Target, the glycosyl-hydrolase 97 C-terminal oligomerisation domain-containing protein from Bacteroidota (possibly one domain of it): MKKVPTTWDETLFVEGYPGDYVVLARRKGNNWYIAGINAEKKPKKLKLTLPMLGGKIPLLYNTNKANEPIMQVMYVNKKGKVFVTMQPESGFVIVL
Starting binder, a nanobody: QVQLQESGGGLVQAGGSLRLSCVASGRLSSNYPRVWFRQAPGKERKFVAAIARSSTSYAESVKGRFTISRDNAKNTVHLQMNSLKPEDTAVYYCHSRDYRRGKDYWGKGTQVTVSS

Backbone model:
Amino acid sequence: MKKVPTTWDETLFVEGYPGDYVVLARRKGNNWYIAGINAEKKPKKLKLTLPMLGGKIPLLYNTNKANEPIMQVMYVNKKGKVFVTMQPESGFVIVL
Amino acid sequence: QVQLQESGGGLVQAGGSLRLSCVASGRLSSNYPRVWFRQAPGKERKFVAAIARSSTSYAESVKGRFTISRDNAKNTVHLQMNSLKPEDTAVYYCHSRDYRRGKDYWGKGTQVTVSS
Repeated sequence: MKKVPTTWDETLFVEGYPGDYVVLARRKGNNWYIAGINAEKKPKKLKLTLPMLGGKIPLLYNTNKANEPIMQVMYVNKKGKVFVTMQPESGFVIVL
Repeated sequence: QVQLQESGGGLVQAGGSLRLSCVASGRLSSNYPRVWFRQAPGKERKFVAAIARSSTSYAESVKGRFTISRDNAKNTVHLQMNSLKPEDTAVYYCHSRDYRRGKDYWGKGTQVTVSS
């Protein structure tokens, strides 16, 4: 994984609820990082609208059911619709 | 700095096959996507297929007909195009992004023409 910035030009709350899960989007220059954390003990399926990713090919770093790290390349349509499943007590990062 | 060069385009009859290649010069991590786009005359560029490591993604219109693959030893990505249709006629572009620098690289494109 490449080095993550320590300062940010923009931070956006995407969705979530304290104690359950949270998804934030952060920008440094032309790079975006969308991070989600699932604090619950059950999986969470998300349908996200991320306009900054529309028409782009980001990388999704996630965890599968076997608790193994995975990386997926994804095309995001122009409307910015993204589907992510978070495993229990885990998270993901989308990098652009 | 990275340069991308496409090859393998040409004229083919409907139902035929072509294999495109995209060679990268310079340093590109196999973790960063190599992407095929295509552009028909008067249309915007459209996504075709992408590969990063072993992960692949395809546009719905090409699933089952096109296969993207990588030869890391030659720093080359291929697009095998089978069962070609006239609507596949376009200039095919190779693309990659340096996610650390936020920089996009595009090839010059290769023409694919599918006659009926």

Residues are numbered sequentially along each chain as shown. Every structure and every binding effect described here is computed, not measured in the lab.

The site on the target is mostly a greasy sheet surface. Strand residues L59, M71, V73, Y75, V95 and L96 offer hydrophobic side chains, and the loop residues I57 and P58 add to them. Around this patch lie polar N30, N31 and Q72, with basic K78 and K2 nearby. The strands and loops also expose backbone groups that can hydrogen-bond.

In the starting model, the binder's P33 and V35 (CDR1) and F47 (framework) cover target I57, with P33 also reaching L59 and V73, and F47 reaching Y75. In CDR2, A52 and R53 lie against M71, A52 also meets V73, and S55 touches Q72 while its side chain hydrogen-bonds to the backbone of V73. In CDR3, the R97 side chain bonds to the backbone of target N30 and rests on L96. Y99 sits over L59, V95 and L96, and its side chain bonds to the backbone of I57.

## Trial 1: T56→I/S57→N

T56→I/S57→N is evaluated for its effect on binding to the target, and the predicted call is favorable. Both residues are in CDR2, near target V73. T56 makes only slight contact there, and so does I56. S57 grazes V73 and Y75, whereas the N57 side chain hydrogen-bonds to the V73 backbone. The longer amide side chain may account for the gain, though the mutations are not separated. Binder G102 also gains a backbone bond to target N31. The double mutant becomes the current lead.

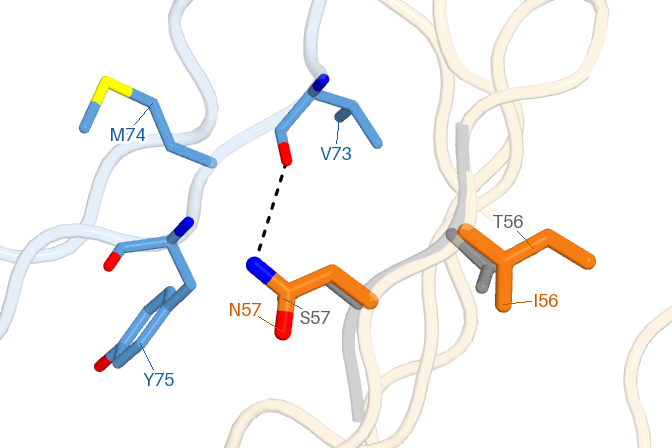
T56→I/S57→N near target V73, M74 and Y75, with the old side chains in gray, the new ones in orange and the target's residues in blue. Throughout, dashed lines are the polar contacts of just the one model drawn; the discussion ignores those that don't recur across predictions.

## Trial 2: P33→E/N57→S/R100→S

Entry P33→E/N57→S/R100→S has a predicted effect that is strongly unfavorable for binding. In the lead, P33 lies against target I57, L59 and V73, N57 bonds to the V73 backbone, and R100 sits near K2, a residue of like charge, while its backbone bonds to target N31. The variant's modelled complex is too uncertain to read new contacts from. Putting a charged glutamate among hydrophobic side chains is a plausible problem, but this trial cannot assign blame. The lead stays.

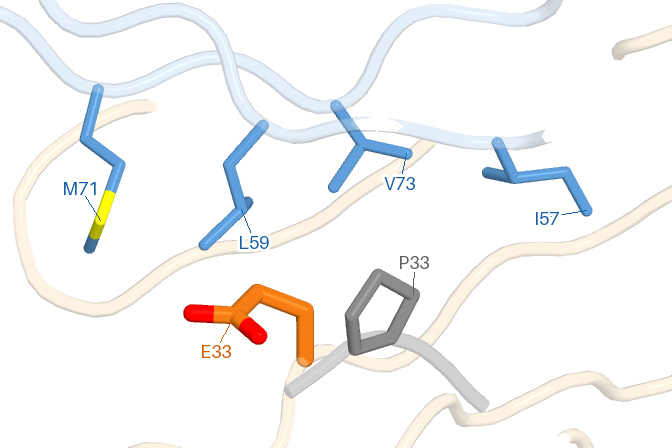
P33→E beside target I57, L59, M71 and V73.

## Trial 3: R100→S

The R100→S variant's predicted grip on the target is about as tight as before. This CDR3 mutation removes a positive charge from the neighborhood of target K2, yet the backbone bond from position 100 to target N31 remains. Since that bond does not depend on the side chain, the near-neutral result is unsurprising. It also suggests that R100→S is not the main fault in the preceding trial. The lead is unchanged.

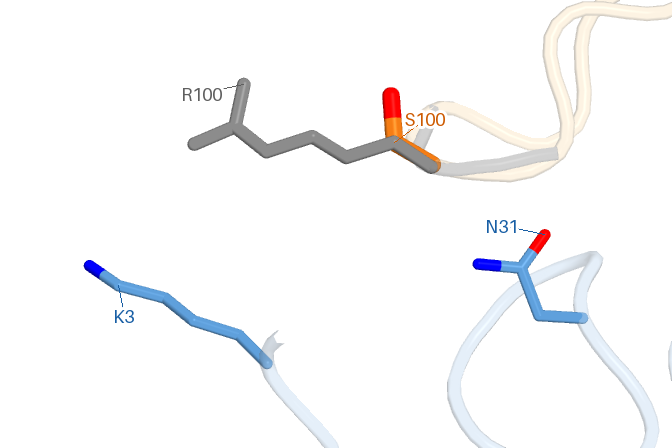
R100→S near target K3 and N31.

## Trial 4: S55→F/Y99→H/G102→N

With S55→F/Y99→H/G102→N, the binder is predicted to hold the target less firmly. S55 gives up its contact with target Q72 and its bond to the V73 backbone, and F55 settles instead against Y61, P69, I70 and M71. H99 keeps V95 and L96 but loses L59 and the hydrogen bonds to N31 and I57. N102 touches target N30 in place of G102's backbone bond to N31.

The whole pose shifts: P33 and V35 leave I57, and the salt bridge between binder E44 and target K78 breaks. Losing polar anchors probably costs more than the new phenylalanine contacts return, but the three mutations remain entangled. The lead stays.

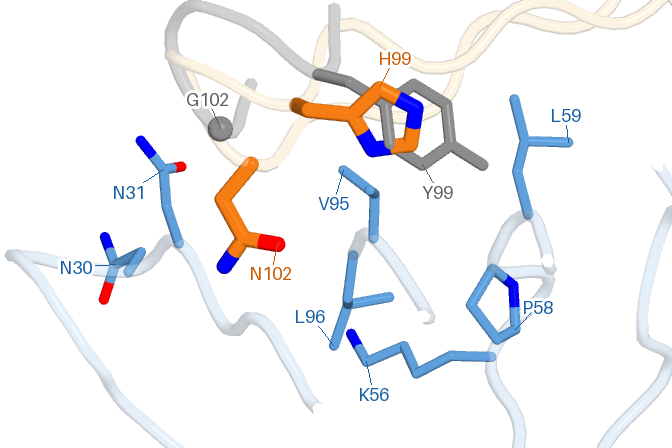
Y99→H/G102→N near target N30, N31, K56, P58, L59, V95 and L96.

## Trial 5: A50→Q/R101→W

The A50→Q/R101→W mutation severely compromises predicted affinity for the target. A50, in CDR2, is a small residue against target V73; R101, in CDR3, only grazes target N31. No dependable arrangement emerges for either replacement. Both are bulkier, and the larger, polar glutamine may fit poorly beside V73, but the pair is not resolved. The lead stays.

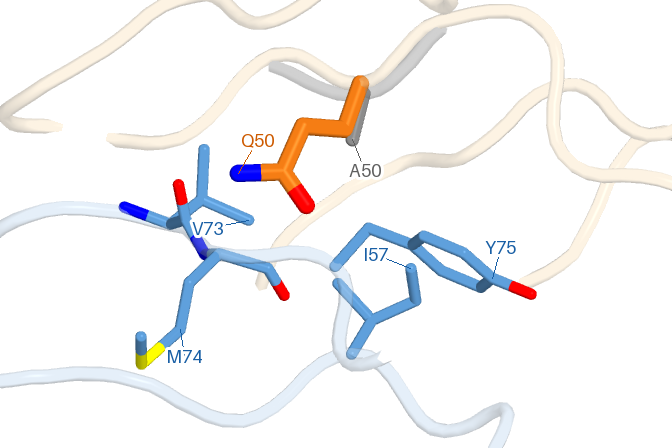
A50→Q, with the variant laid onto the earlier design's pose, near target I57, V73, M74 and Y75.

## Trial 6: Y99→W

The Y99→W variant of the binder loses affinity by a wide margin, according to the prediction. Y99 combines an aromatic ring on target L59, V95 and L96 with a side-chain bond to the I57 backbone; its own backbone bonds to N31. The modelled complex for W99 is not trustworthy enough to show what replaces these. Tryptophan is aromatic too, but larger and without tyrosine's hydroxyl, so aromaticity alone appears insufficient. The lead stays.

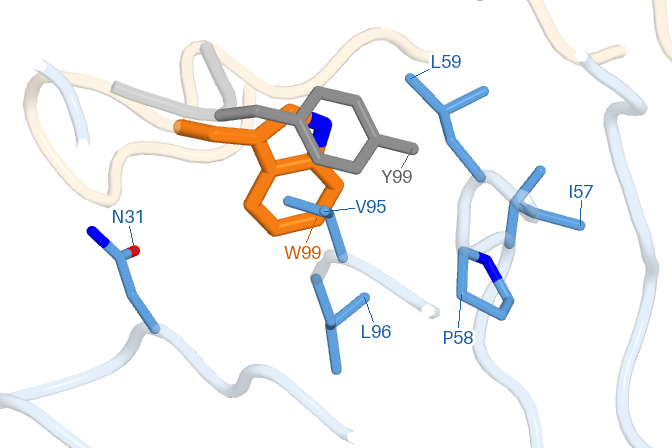
Y99→W, with the variant laid onto the earlier design's pose, near target N31, I57, P58, L59, V95 and L96.

## Trial 7: N31→Y/P33→Y/Y99→V

N31→Y/P33→Y/Y99→V is evaluated for its effect on binding to the target, and the predicted call is clearly unfavorable, by a large margin. Binder N31 brushes L59 and M71, P33 covers I57, L59 and V73, and Y99 makes the contacts described above. The prediction settles on no reliable interface for the variant. Valine lacks both the ring and the hydroxyl of Y99, which may contribute, though the two added tyrosines in CDR1 could matter as well. The lead stays.

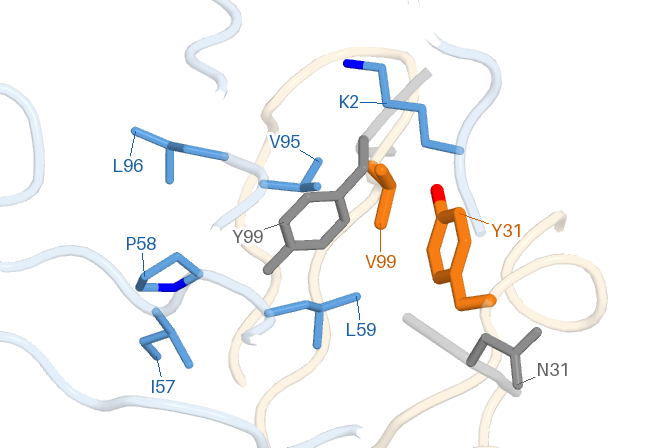
Y99→V/N31→Y near target K2, I57, P58, L59, V95 and L96.

## Trial 8: P33→V/R100→S/R101→S

Entry P33→V/R100→S/R101→S has a predicted effect that is favorable for binding. V33 stays against target L59, though it gives up I57 and V73. S100 keeps its backbone bond to target N31, and S101 makes only light contact with N30 and N31. The contacts alone do not explain the gain. R100→S was about neutral by itself, so the improvement more likely involves P33→V, R101→S or the combination. Valine at least preserves a hydrophobic side chain at 33. This variant becomes the current lead.

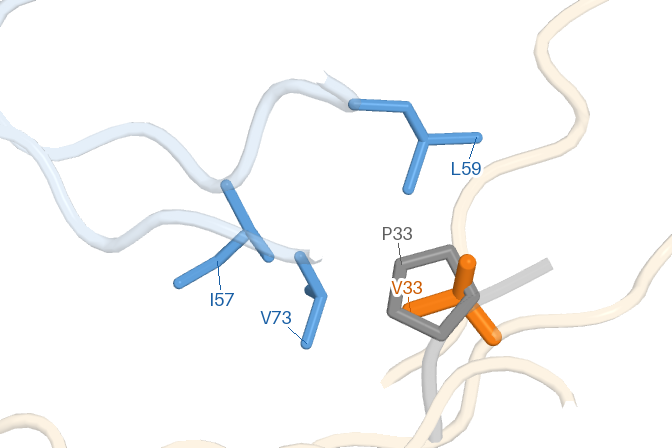
P33→V beside target I57, L59 and V73.

## Trial 9: A50→P

The A50→P variant's predicted grip on the target is much looser than before. A50 touches only V73, and the variant yields no pose firm enough to compare. Proline is still small and nonpolar, so lost hydrophobicity is a poor explanation; its restriction of the backbone is a likelier one. The lead stays.

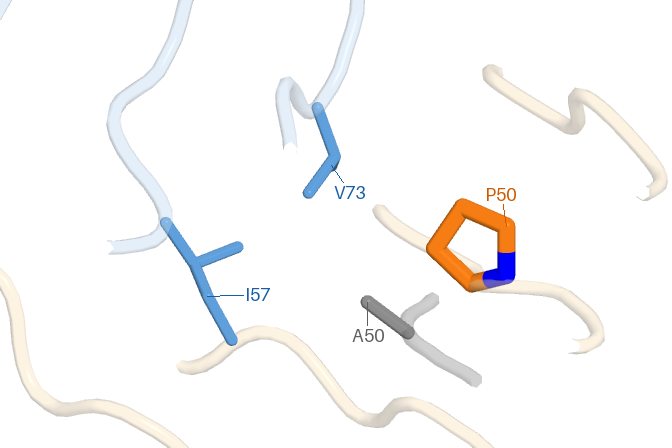
A50→P near target I57 and V73.

## Trial 10: V35→Y/R97→W/G102→Y

With V35→Y/R97→W/G102→Y, the binder is predicted to hold the target far less firmly. V35 rests on target I57, the R97 side chain bonds to the N30 backbone and lies on L96, and the G102 backbone bonds to target N31. The variant has no convincing modelled interface. Tryptophan cannot supply arginine's charge, but three large aromatics arrive together and their effects cannot be divided. The lead stays.

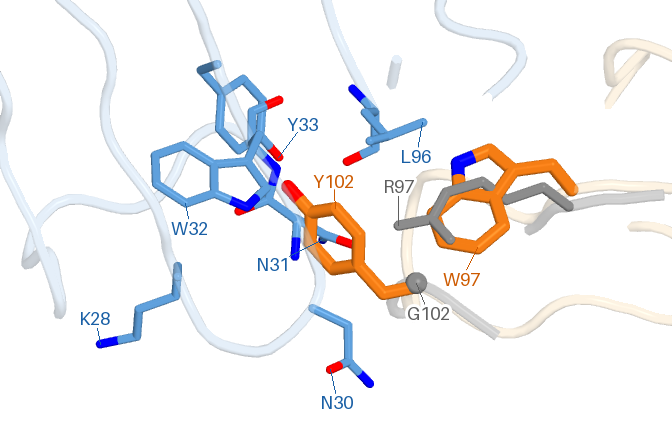
R97→W/G102→Y, with the variant laid onto the earlier design's pose, near target K28, N30, N31, W32, Y33 and L96.

## Trial 11: A52→V/S55→D/R97→K

The A52→V/S55→D/R97→K mutation severely compromises predicted affinity for the target. In CDR2 little changes: V52 still covers M71 and V73, and D55 keeps Q72 and the bond to the V73 backbone, losing only M71. In CDR3, K97 loses the bond to the N30 backbone and merely grazes L96, while the backbone bonds from Y99, S100 and G102 to target N31 vanish. This points toward R97→K, since a positive charge alone seems not to replace arginine, but it is not proof. The lead stays.

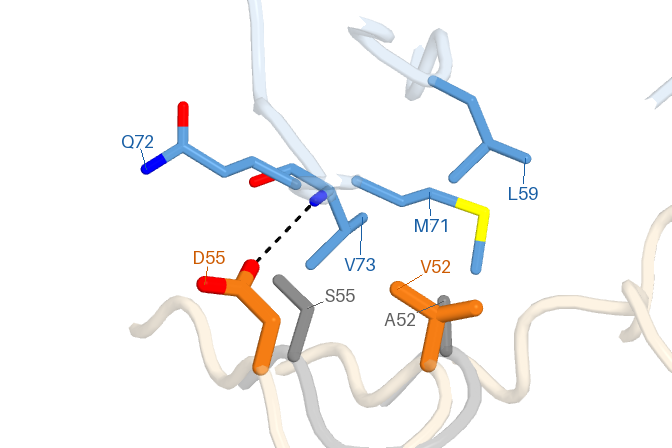
A52→V/S55→D near target L59, M71, Q72 and V73.

## Trial 12: I56→T/R97→Y

The I56→T/R97→Y variant of the binder loses much of its affinity, as predicted. I56 only skims target V73, and threonine is what the starting design carried there. R97 holds the N30 backbone and L96. No interpretable pose is available for the variant. The larger established role of R97 makes its loss the likelier cause, though the pair is untested separately. The lead stays.

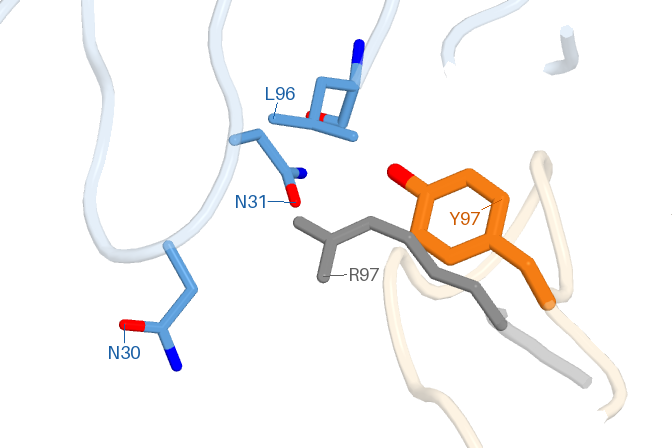
R97→Y, with the variant laid onto the earlier design's pose, near target N30, N31 and L96.

## Trial 13: Y99→F

Y99→F is evaluated for its effect on binding to the target, and the predicted call is unfavorable, again by a large margin. Phenylalanine keeps the ring that could cover L59, V95 and L96, but lacks the hydroxyl, so it cannot make Y99's side-chain bond to the I57 backbone. That is the probable reason, although the variant's own pose is too uncertain to confirm it. The lead stays.

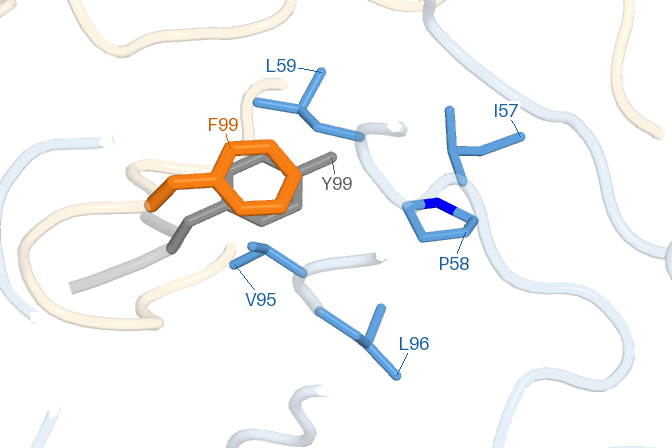
Y99→F near target I57, P58, L59, V95 and L96.

## Trial 14: A52→F

Entry A52→F has a predicted effect that is favorable for binding. In CDR2, A52 covers target M71 and V73; F52 keeps both and adds L59. S55 and N57 also come to rest on V73. In exchange, V33 leaves L59, A50 leaves V73 and R53 leaves M71. A large aromatic side chain suits this hydrophobic surface, which probably outweighs those losses. This variant becomes the current lead.

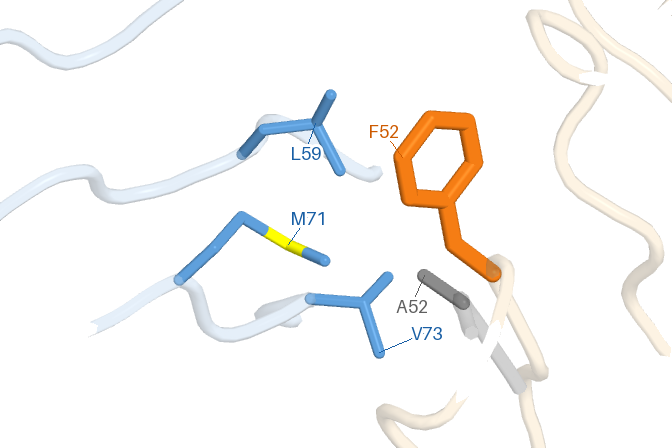
A52→F near target L59, M71 and V73.

## Trial 15: R97→W/Y99→M

The R97→W/Y99→M variant's predicted grip on the target is much looser than before. In the lead, the R97 side chain bonds to the backbones of N30 and L96, and Y99 holds I57, L59, L96 and target N31. In the variant the binder adopts a different pose, with W97 on V73 and M99 on Y75. Both replacements are hydrophobic, and neither restores the lost polar bonds, a likely part of the cost. The lead stays.

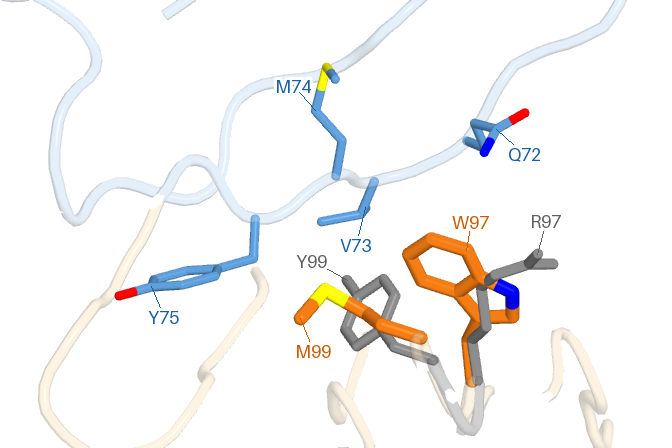
Y99→M/R97→W, with the old binder laid onto the new pose, near target Q72, V73, M74 and Y75.

## Trial 16: I56→P/R97→K/Y99→F

With I56→P/R97→K/Y99→F, the binder is predicted to hold the target far less firmly. P56 has no lasting contact, K97 only grazes I57 and L96, and F99 retains L59 alone. S55 also loses M71, Q72 and its bond to the V73 backbone. New contacts, from binder N31 to the M1 backbone and from A50 to V73, do not compensate. The missing CDR3 hydrogen bonds fit the decline, but the mutations act together. The lead stays.

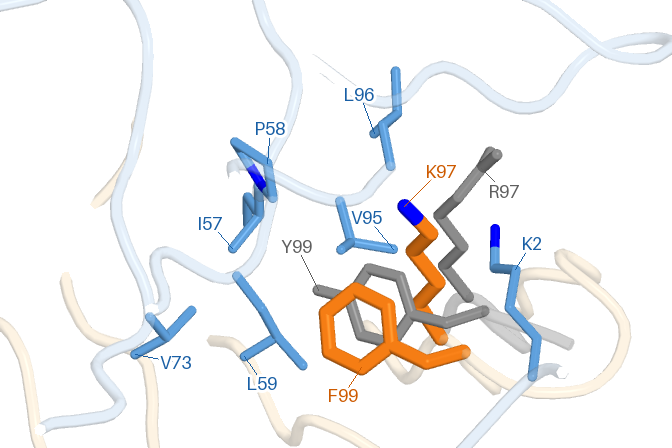
Y99→F/R97→K near target K2, I57, P58, L59, V73, V95 and L96.

## The final design

The best design overall is the one from trial 14, carrying P33→V, A52→F, T56→I, S57→N, R100→S and R101→S. It is predicted to bind far better than the start, through a confidently modelled interface.

Final binder: QVQLQESGGGLVQAGGSLRLSCVASGRLSSNYVRVWFRQAPGKERKFVAAIFRSSINYAESVKGRFTISRDNAKNTVHLQMNSLKPEDTAVYYCHSRDYSSGKDYWGKGTQVTVSS

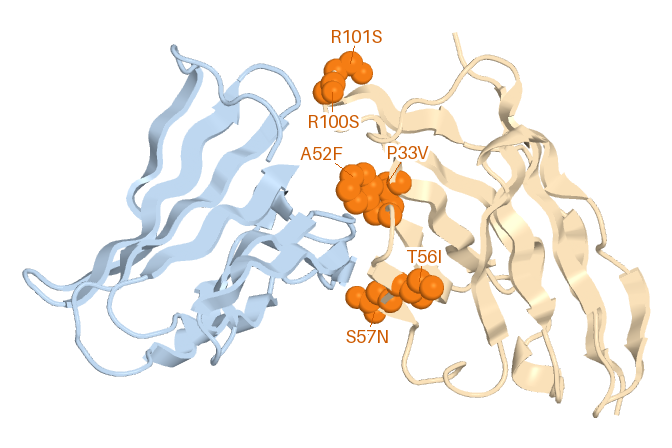
The whole final complex, with the target in pale blue, the binder in pale orange and the side chains that differ from the start as orange spheres.

## What this target wants from a binder

The predictions favor a binder that covers the greasy sheet and also bonds to the backbone at its edges. Position 99 is the clearest case: tyrosine supplies both a ring and a hydroxyl. Tryptophan and phenylalanine each fail there alone, and histidine, valine and methionine appear only in losing combinations. At 97, arginine reaches the N30 and L96 backbones; lysine, tryptophan and tyrosine all accompany large losses, though never alone.

In CDR2, phenylalanine at 52 suits L59, M71 and V73. Asparagine at 57 and serine at 55 hold the V73 backbone, but the evidence for each comes from combined mutations. Position 50 favors alanine: proline fails alone, and glutamine fails in company. Isoleucine at 56 belongs to a winning pair, without proof of its own value.

In CDR1, valine at 33 is acceptable and perhaps helpful, while glutamate and tyrosine occur only in losing sets. Valine at 35, with framework F37 and F47, covers I57, and framework E44 pairs its negative charge with K78. Serine at 100 is tolerated, so the arginine there is dispensable.

What to avoid, then, is charge in the greasy center, proline at 50, and any trade of the Y99 or R97 hydrogen bonds for hydrophobic bulk alone.